Fitting an antibody to ribonuclease VapC

This site on ribonuclease VapC from Anaerolineae poses a mixed chemical problem. Its helices expose greasy side chains beside acidic ones, and a neighbouring loop is crowded with both charges. A binder must cover the nonpolar surface without stranding polar groups that would otherwise bond to water.

The target sequence: MTCIVDSGFLYALVNRREDRHQDVAAVVELLKEPMILPISALTEVCYLIGRDLGPAELAAFVQSLADGDLILEGLTRDDLRRAAGVLAQYADVRVDFVDATIVALAERLKVTRILTLDRRHFELFRPRHCVAFEILP

The starting antibody Fv: VH: EVQLVESGGGLVQPGGSLRLSCAASGFTSSSSNMHWVRQAPGKGLEWVAYIYIFLSFKYYADSVKGRFTISADTSKNTAYLQMNSLRAEDTAVYYCARESFDIETRSIFIAYWGQGTLVTVSS VL: DIQMTQSPSSLSASVGDRVTITCRASQSIKDRLAWYQQKPGKAPKLLIYSASYLQSGVPSRFSGSRSGTDFTLTISSLQPEDFATYYCQQGYSNSLTFGQGTKVEIK

Here is the predicted structure of the unmutated complex.
């Protein structure tokens, strides 16, 4: 019913020049579910937008977070303990901090659907609450 | 069956304000971008602004930034353009337009246009 | 800003002629280009999207192609109803831009 969106998906949704823009836009056209943006991904997506598009697009994006319906979700200390475990468990795959926090958050919130362009990493995860993540696109 | 209808155009003095409306009907998706595009008499098309309704993400042409505000009311299937501090060069027919999304070709494009509403900014 | 340079600005042609209109982007826009037809007093009408896909209901005499940053609209056999102004439009960047237009007159 609810899904978690990562920084790469959201960045591609905002940046019309991104190669995968149309793929992520297609997912949004089909979904009717609430989307969660983890707070750990917020600064990453803002950095990417500011770097590649500039201050005007960044301001528009930040305003859209204030005005829109994306759910901003914070991290608990238990989420960070779990994310540390994920980073250690998957050290050979070189998953990053944001990916690990998404695993932790998905487990806590019982979310099985992940909106990401990093299918390769998310296919490898075996979360505690489900057999595997459902990945879109 | 799909339709876009603009309203709110008229004659206004420089420095004045107008609010344009674009009523949409017959569309099955609420997440597509809505645009305003204008055409000064005898001139070409100029993009003004869009709103990506899903995110409430709004973007403006430099020529109108700070003076115009785009918005939408999804409960009424209506987009708006609030135009403040109007200038003579804002005189144009204003079209609202809506993107369509072709899943098979994964293409996004402006497919639907209203009839336009004339804004005249003159003393 | 991505500039779209359209040529020619106007042309005259006879019914049955092959007509070619070009549009050059100031940088790569991939295939994210659309072509519109506009008749006097009317709203623009979409002809071609993503450089080469024909919109539903548009006659097959219209076609579009891309070579790098150069885009072409072709009317294979001009008809009397094709008298109009044609615009290209890039949808690649968040700041969308149109070409200056090409007026096609039938003589």
């Amino acid at each position: 019913m609810t899904c978690i969106v990562d920084s790469g998906f959201l960045y591609a949704l905002v940046n019309r020049r991104e190669d995968r823009h149309q793929d992520v836009a297609a997912v949004v056209e089909l979904l009717k579910e609430p989307m969660i943006l983890p707070i750990s991904a917020l600064t990453e997506v803002c950095y990417l937008i500011g770097r590649d598009l500039g201050p005007a697009e960044l301001a528009a994006f930040v305003q859209s977070l204030a005005d829109g319906d994306l759910i901003l979700e914070g991290l608990t200390r238990d989420d960070l303990r779990r994310a540390a475990g994920v980073l250690a468990q998957y050290a050979d795959v070189r998953v990053d901090f944001v990916d690990a926090t998404i695993v932790a958050l998905a487990e806590r919130l019982k979310v099985t659907r992940i909106l990401t362009l990093d299918r390769r990493h998310f296919e490898l995860f075996r979360p505690r609450h489900c057999v595997a993540f459902e990945i879109l696109p | 069956e799909v339709q876009l209808v603009e309203s709110g155009g008229g004659l206004v003095q420089p420095g004045g304000s107008l609010r344009l409306s674009c009523a949409a009907s017959g569309f099955t998706s609420s997440s597509s971008n809505m645009h305003w595009v204008r055409q000064a008499p005898g001139k070409g098309l100029e993009w003004v602004a869009y709103i990506y309704i899903f995110l409430s993400f709004k973007y403006y042409a430099d020529s109108v930034k700070g003076r115009f505000t785009i918005s939408a009311d999804t409960s009424k299937n209506t987009a708006y353009l609030q135009m403040n501090s109007l200038r003579a060069e804002d005189t144009a027919v204003y079209y609202c337009a809506r993107e369509s999304f072709d899943i098979e070709t994964r293409s996004i494009f402006i497919a639907y246009w209203g009839q336009g509403t004339l804004v005249t900014v003159s003393s | 800003d991505i500039q779209m340079t359209q040529s020619p600005s106007s042309l005259s042609a006879s019914v049955g002629d092959r007509v070619t209109i070009t549009c050059r982007a100031s940088q790569s826009i991939k295939d994210r280009l659309a072509w519109y037809q506009q008749k006097p007093g009317k709203a623009p009408k979409l002809l071609i999207y993503s450089a080469s896909y024909l919109q539903s209901g548009v006659p097959s005499r219209f076609s579009g192609s891309r070579s790098g940053t150069d885009f072409t609209l072709t009317i294979s056999s001009l008809q009397p109803e094709d008298f109009a102004t044609y615009y290209c439009q890039q949808g690649y960047s968040n700041s969308l831009t149109f070409g200056q237009g090409t007026k096609v007159e039938i003589k």

Binder residues carry the prefix VH or VL and are numbered sequentially along each chain; unprefixed residues belong to the target. All structures and outcomes here come from computation, with nothing measured. Each mutant is built on the baseline, the best design so far.

We begin with VH R106Y, S107G and I108V in CDR-H3. The arginine forms a salt bridge with D23, the serine grazes Q22, and the isoleucine rests against it. After these swaps, the binder is predicted to lose affinity relative to the baseline. The tyrosine lies on Q22, the glycine makes no lasting contact, and the valine meets R16. The salt bridge goes, as do several VL contacts with R16 and E18, so a looser hold on that loop may contribute.

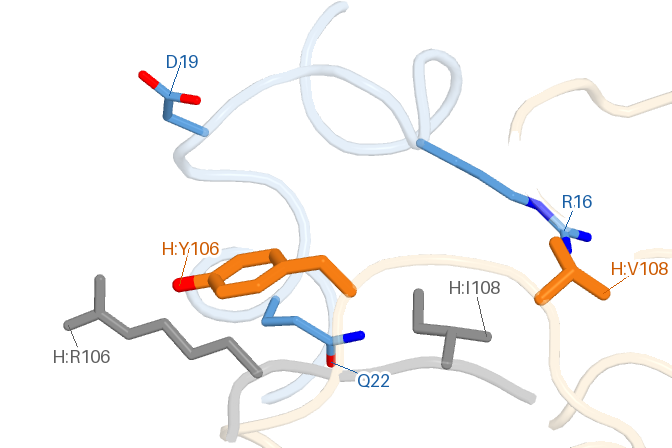
VH R106Y and I108V near R16, D19 and Q22, with old side chains gray (overlaid on the new pose), new ones orange and target residues blue. Throughout, dashed lines are the polar contacts of just the one model drawn; a bond that most other predictions lack is treated as absent in the text.

Next come VH S56W, VL R32N and VL N94M. The serine touches D67, the arginine hydrogen-bonds to the backbone of R16 and E18, and the asparagine lies against R16. Predicted binding by this mutant trails the baseline badly. No reliable pose emerges, so we can only suspect crowding by tryptophan or weakened loop contacts.

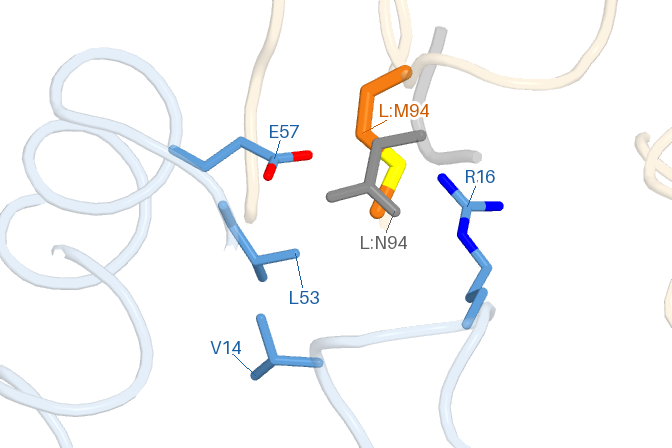
VL N94M with V14, R16, L53 and E57.

Consider VH I103L with VL S93Q. The isoleucine just reaches L30, while the serine brushes R16 and R17. Scored against the target, this mutant shows essentially no change in predicted affinity. Leucine settles onto L30 and glutamine only skims R16, apparently too modest an adjustment to matter. The baseline stays.

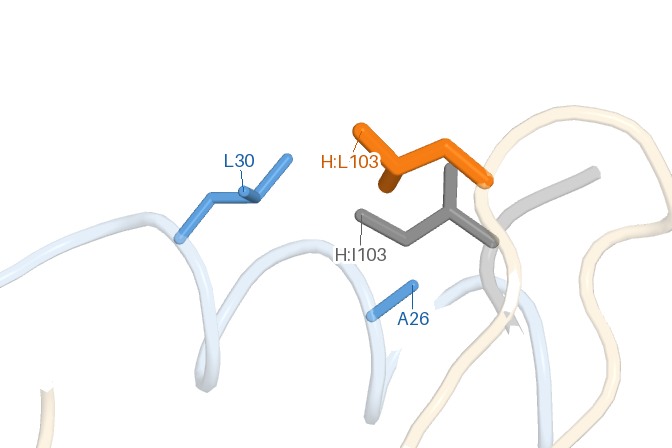
VH I103L with A26 and L30.

Now take VH Y50Q, F57P and E99D. The tyrosine grazes R16, the phenylalanine covers V14, A60 and F61, and the glutamate pairs with R16. In the model, this mutant engages the target far less strongly than the baseline does. It yields no trustworthy pose. Proline removes an aromatic face and constrains the backbone, while aspartate has a shorter reach than glutamate; either could be costly.

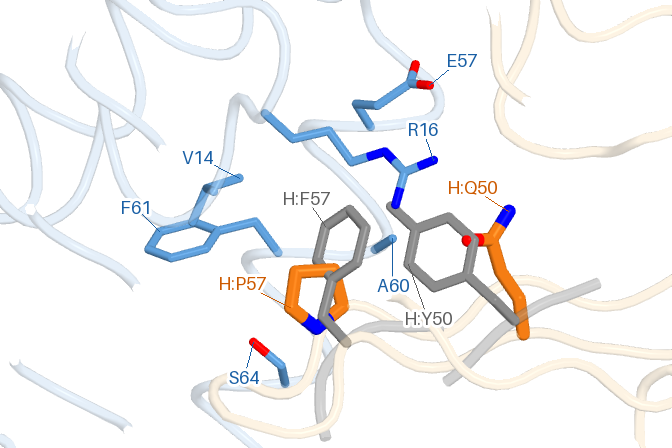
VH F57P and Y50Q with V14, R16, E57, A60, F61 and S64.

In VH S29R, S32H and E99W, the first serine hydrogen-bonds to E29, the second barely meets it, and the glutamate is the salt-bridge partner of R16. After these swaps, we expect a large loss in affinity. Arginine only brushes L30, histidine leans on E29, and tryptophan lies against R16 without balancing its charge. Trading polar bonds for bulk is a plausible cause.

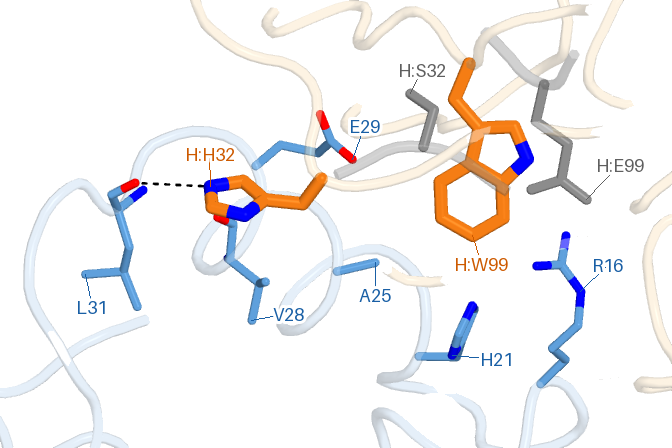
VH E99W and S32H among R16, H21, A25, V28, E29 and L31.

VH S31N and Y52I replace a serine that hydrogen-bonds to E29 and a tyrosine that rests on L13. Predicted binding by this mutant surpasses that of the baseline. Asparagine bonds to the backbone of V28 and L31, and isoleucine contacts both L13 and V14. The amide's longer reach and an aliphatic fit to greasy residues may each help. This pair enters the baseline.

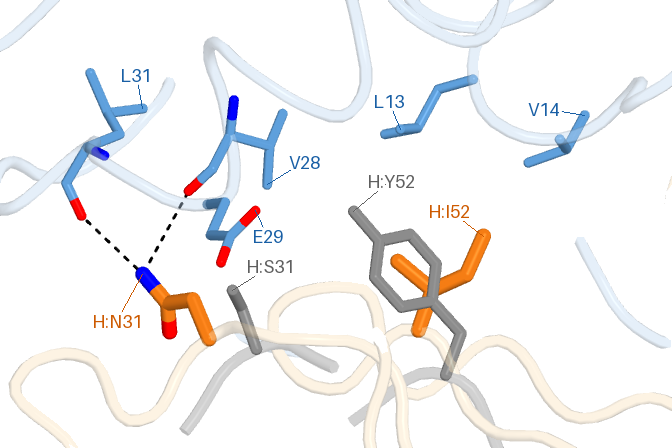
VH S31N and Y52I with L13, V14, V28, E29 and L31.

Turn to VH F101V, R106I and I108V. The phenylalanine sits on A26, the arginine bonds with Q22 and D23, and the isoleucine touches Q22 and A25. Scored against the target, the mutant shows a predicted gain in affinity, and all three swaps are kept. VH V101 covers A26 and E29, VH I106 lies across Q22 and D23, and VH V108 makes a backbone hydrogen bond with Q22. Compact branched side chains seem to suit this helix. Notice that the D23 salt bridge is dispensable here: an exposed ion pair often gains little over solvation.

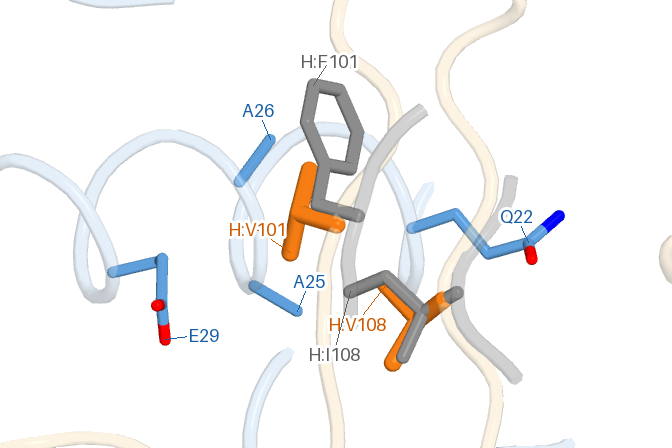
VH I108V and F101V with Q22, A25, A26 and E29.

The next swaps are VH L55K, VH V108F and VL G91E. The leucine nestles against L10 and L70, the valine holds Q22, and the glycine backbone bonds to R16. This mutant is modelled to engage the target much less strongly than the baseline. Lysine gains a salt bridge with D69 but leaves L10, phenylalanine spreads along the helix, and glutamate keeps the backbone bond. Placing a charge on a hydrophobic patch may cost more than the added contacts repay.

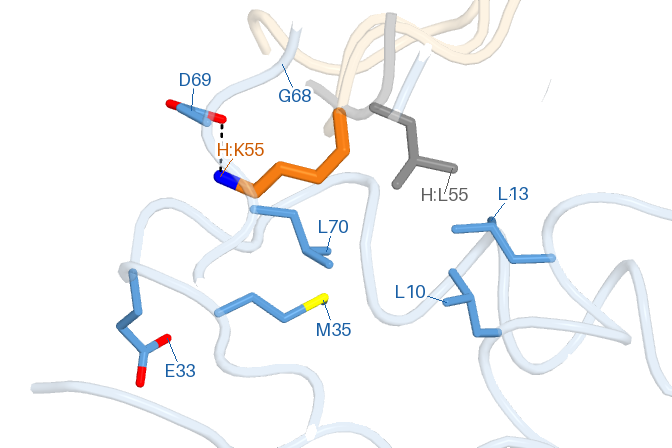
VH L55K among L10, L13, E33, M35, G68, D69 and L70.

With VH N33T, S100V and I103L, we alter an asparagine that grazes R16, a serine with no lasting target contact, and an isoleucine on L30. After these swaps, the binder is predicted to gain affinity, and it becomes the baseline. Leucine spans A26 and L30, while VH V101 and I106 extend their helix contacts. Threonine and valine make no steady contact, but VH I103L appeared in a neutral mutant earlier, so they may help by shaping the loops.

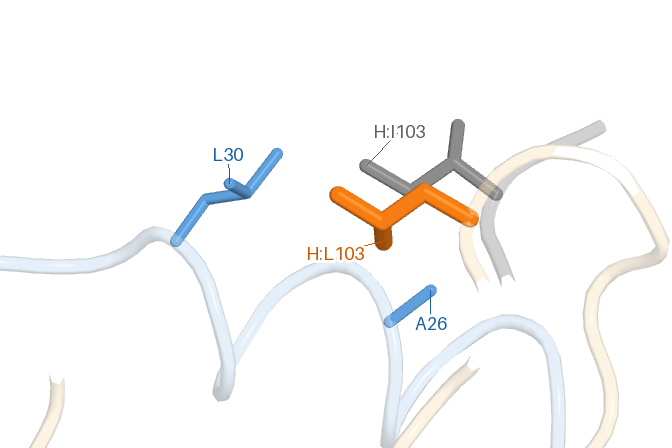
VH I103L beside A26 and L30.

Consider VH S32L, VH F57Y and VL G91N. The serine has no steady partner, the phenylalanine covers V14, A60 and F61, and the glycine bonds to R16. Predicted binding resembles that of the baseline, which stays. Leucine reaches V28 and E29, and tyrosine keeps the ring's contacts, but asparagine loses the R16 bond and VH F54 leaves L13 and V28. Gains and losses probably cancel.

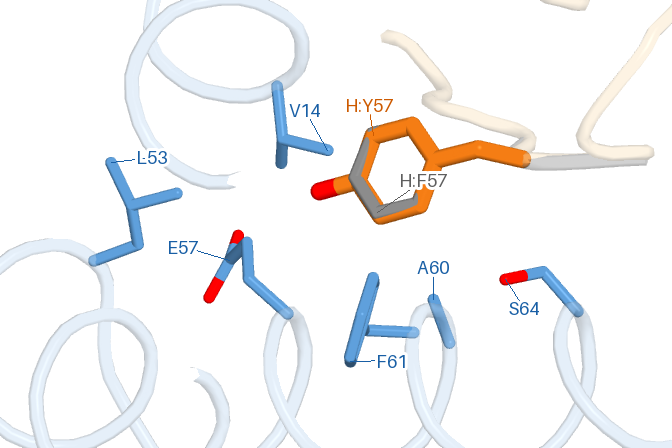
VH F57Y with V14, L53, E57, A60, F61 and S64.

Now VH N31S, F54L and F57Y. The asparagine bonds to the backbone of V28 and L31; VH F54 touches L13, V28 and M35 and bonds to the D69 backbone; VH F57 sits as before. Scored against the target, the mutant shows about the same predicted affinity and is not adopted. Serine gives up the backbone bonds, leucine retains V28 and M35, and tyrosine adds S64. Preserved hydrophobic cover and a new bond from VH S32 to E29 may compensate.

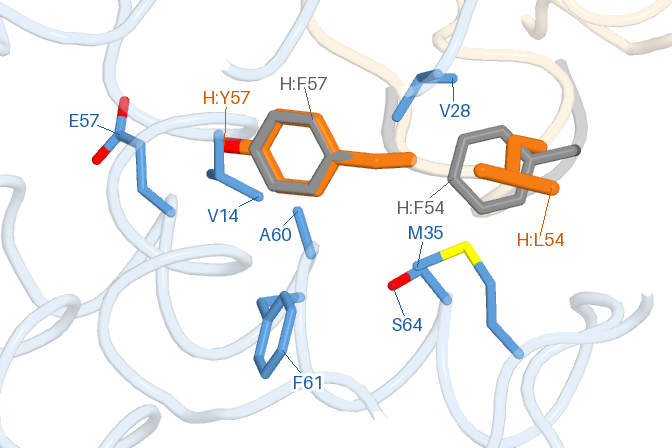
VH F57Y and F54L with V14, V28, M35, E57, A60, F61 and S64.

VH N31Y, I52W and V101R replace that same asparagine, an isoleucine now just brushing L13, and a valine on A25, A26 and E29. In the model, this mutant engages the target far less strongly than the baseline. Tyrosine bonds to the E33 backbone, tryptophan meets L13 and A25, and arginine pairs with E29. Yet VH F54 loses L13 and V28, and VH S29 its bond to E29. Three enlargements together may disturb the fit.

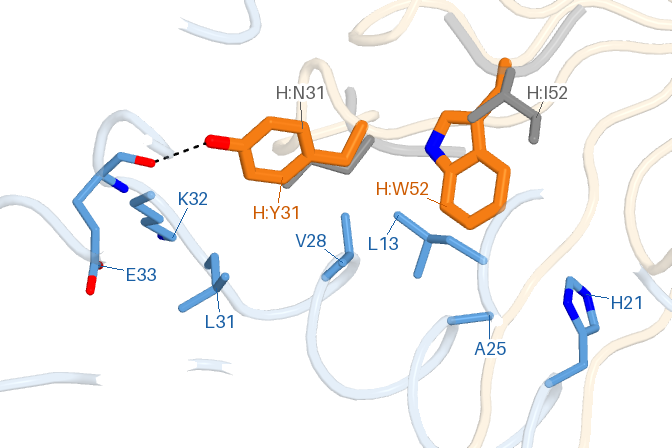
VH N31Y and I52W among L13, H21, A25, V28, L31, K32 and E33.

Pair VH F57Y, at the ring covering V14, A60 and F61, with VL D31N, at a residue without steady target contact. After these swaps, we expect parity with the baseline, which stands. Tyrosine covers the same three residues and asparagine stays uninvolved. The ring seems to do the work, with the hydroxyl adding little.

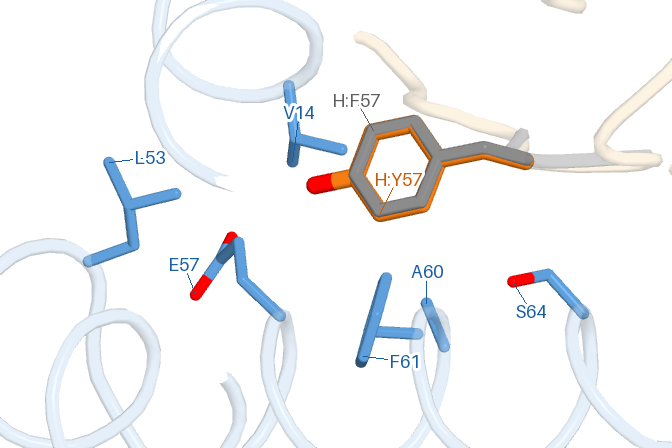
VH F57Y beside V14, L53, E57, A60, F61 and S64.

Take VL K30R and N94A. The lysine pairs with D19, and the asparagine lies on R16 while bonding to the backbone of V14 and R16. Predicted binding by this mutant trails that of the baseline. Arginine preserves the salt bridge, whereas alanine only skims R16 and E57, so the missing amide is the likelier cause.

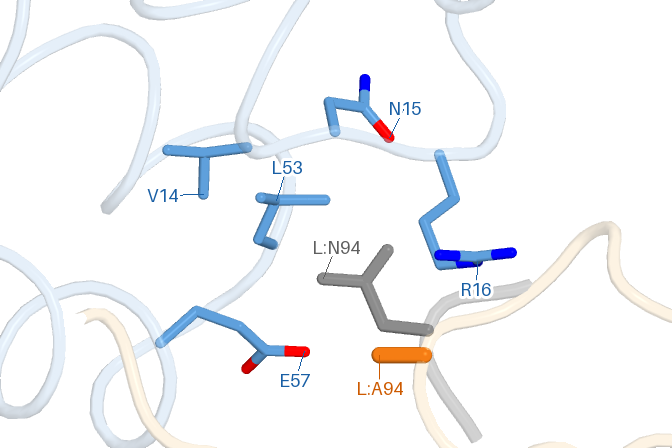
VL N94A with V14, N15, R16, L53 and E57.

The best design overall carries VH S31N, N33T, Y52I, S100V, F101V, I103L, R106I and I108V. It is predicted to bind far better than the start, with a confidently modelled interface.

Its sequence: VH: EVQLVESGGGLVQPGGSLRLSCAASGFTSSNSTMHWVRQAPGKGLEWVAYIIIFLSFKYYADSVKGRFTISADTSKNTAYLQMNSLRAEDTAVYYCAREVVDLETISVFIAYWGQGTLVTVSS VL: DIQMTQSPSSLSASVGDRVTITCRASQSIKDRLAWYQQKPGKAPKLLIYSASYLQSGVPSRFSGSRSGTDFTLTISSLQPEDFATYYCQQGYSNSLTFGQGTKVEIK

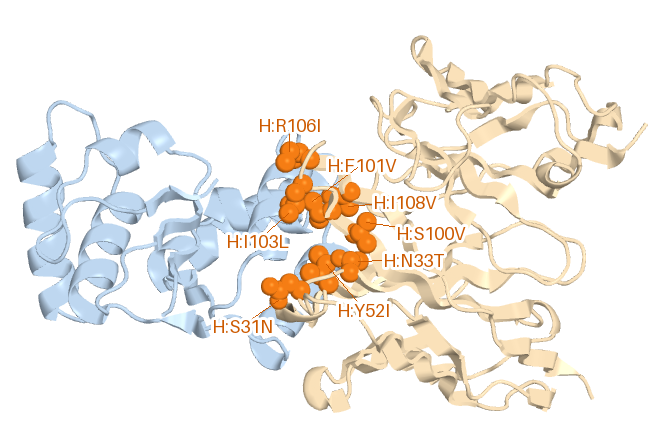
The whole complex, target pale blue and binder pale orange, with side chains changed from the start as orange spheres.

What does this target want? The predictions favor hydrophobic cover from CDR-H2: phenylalanine or leucine at VH 54 against V28 and M35, leucine at VH 55 against L10 and L70, and an aromatic ring at VH 57 over V14, A60 and F61. Along the helix from Q22 to L30, they favor compact aliphatic side chains at VH 101, 103, 106 and 108. The charged loop appears to need polar partners: VH E99 for R16, a positive charge at VL 30 for D19, and VL R32 and N94 for its backbone.

Since swaps come in groups, individual blame is uncertain. Still, the predictions argue against putting charge on the greasy patch, removing the VH 57 ring, stripping the R16 loop of its partners, or enlarging several interface residues at once merely to add contacts.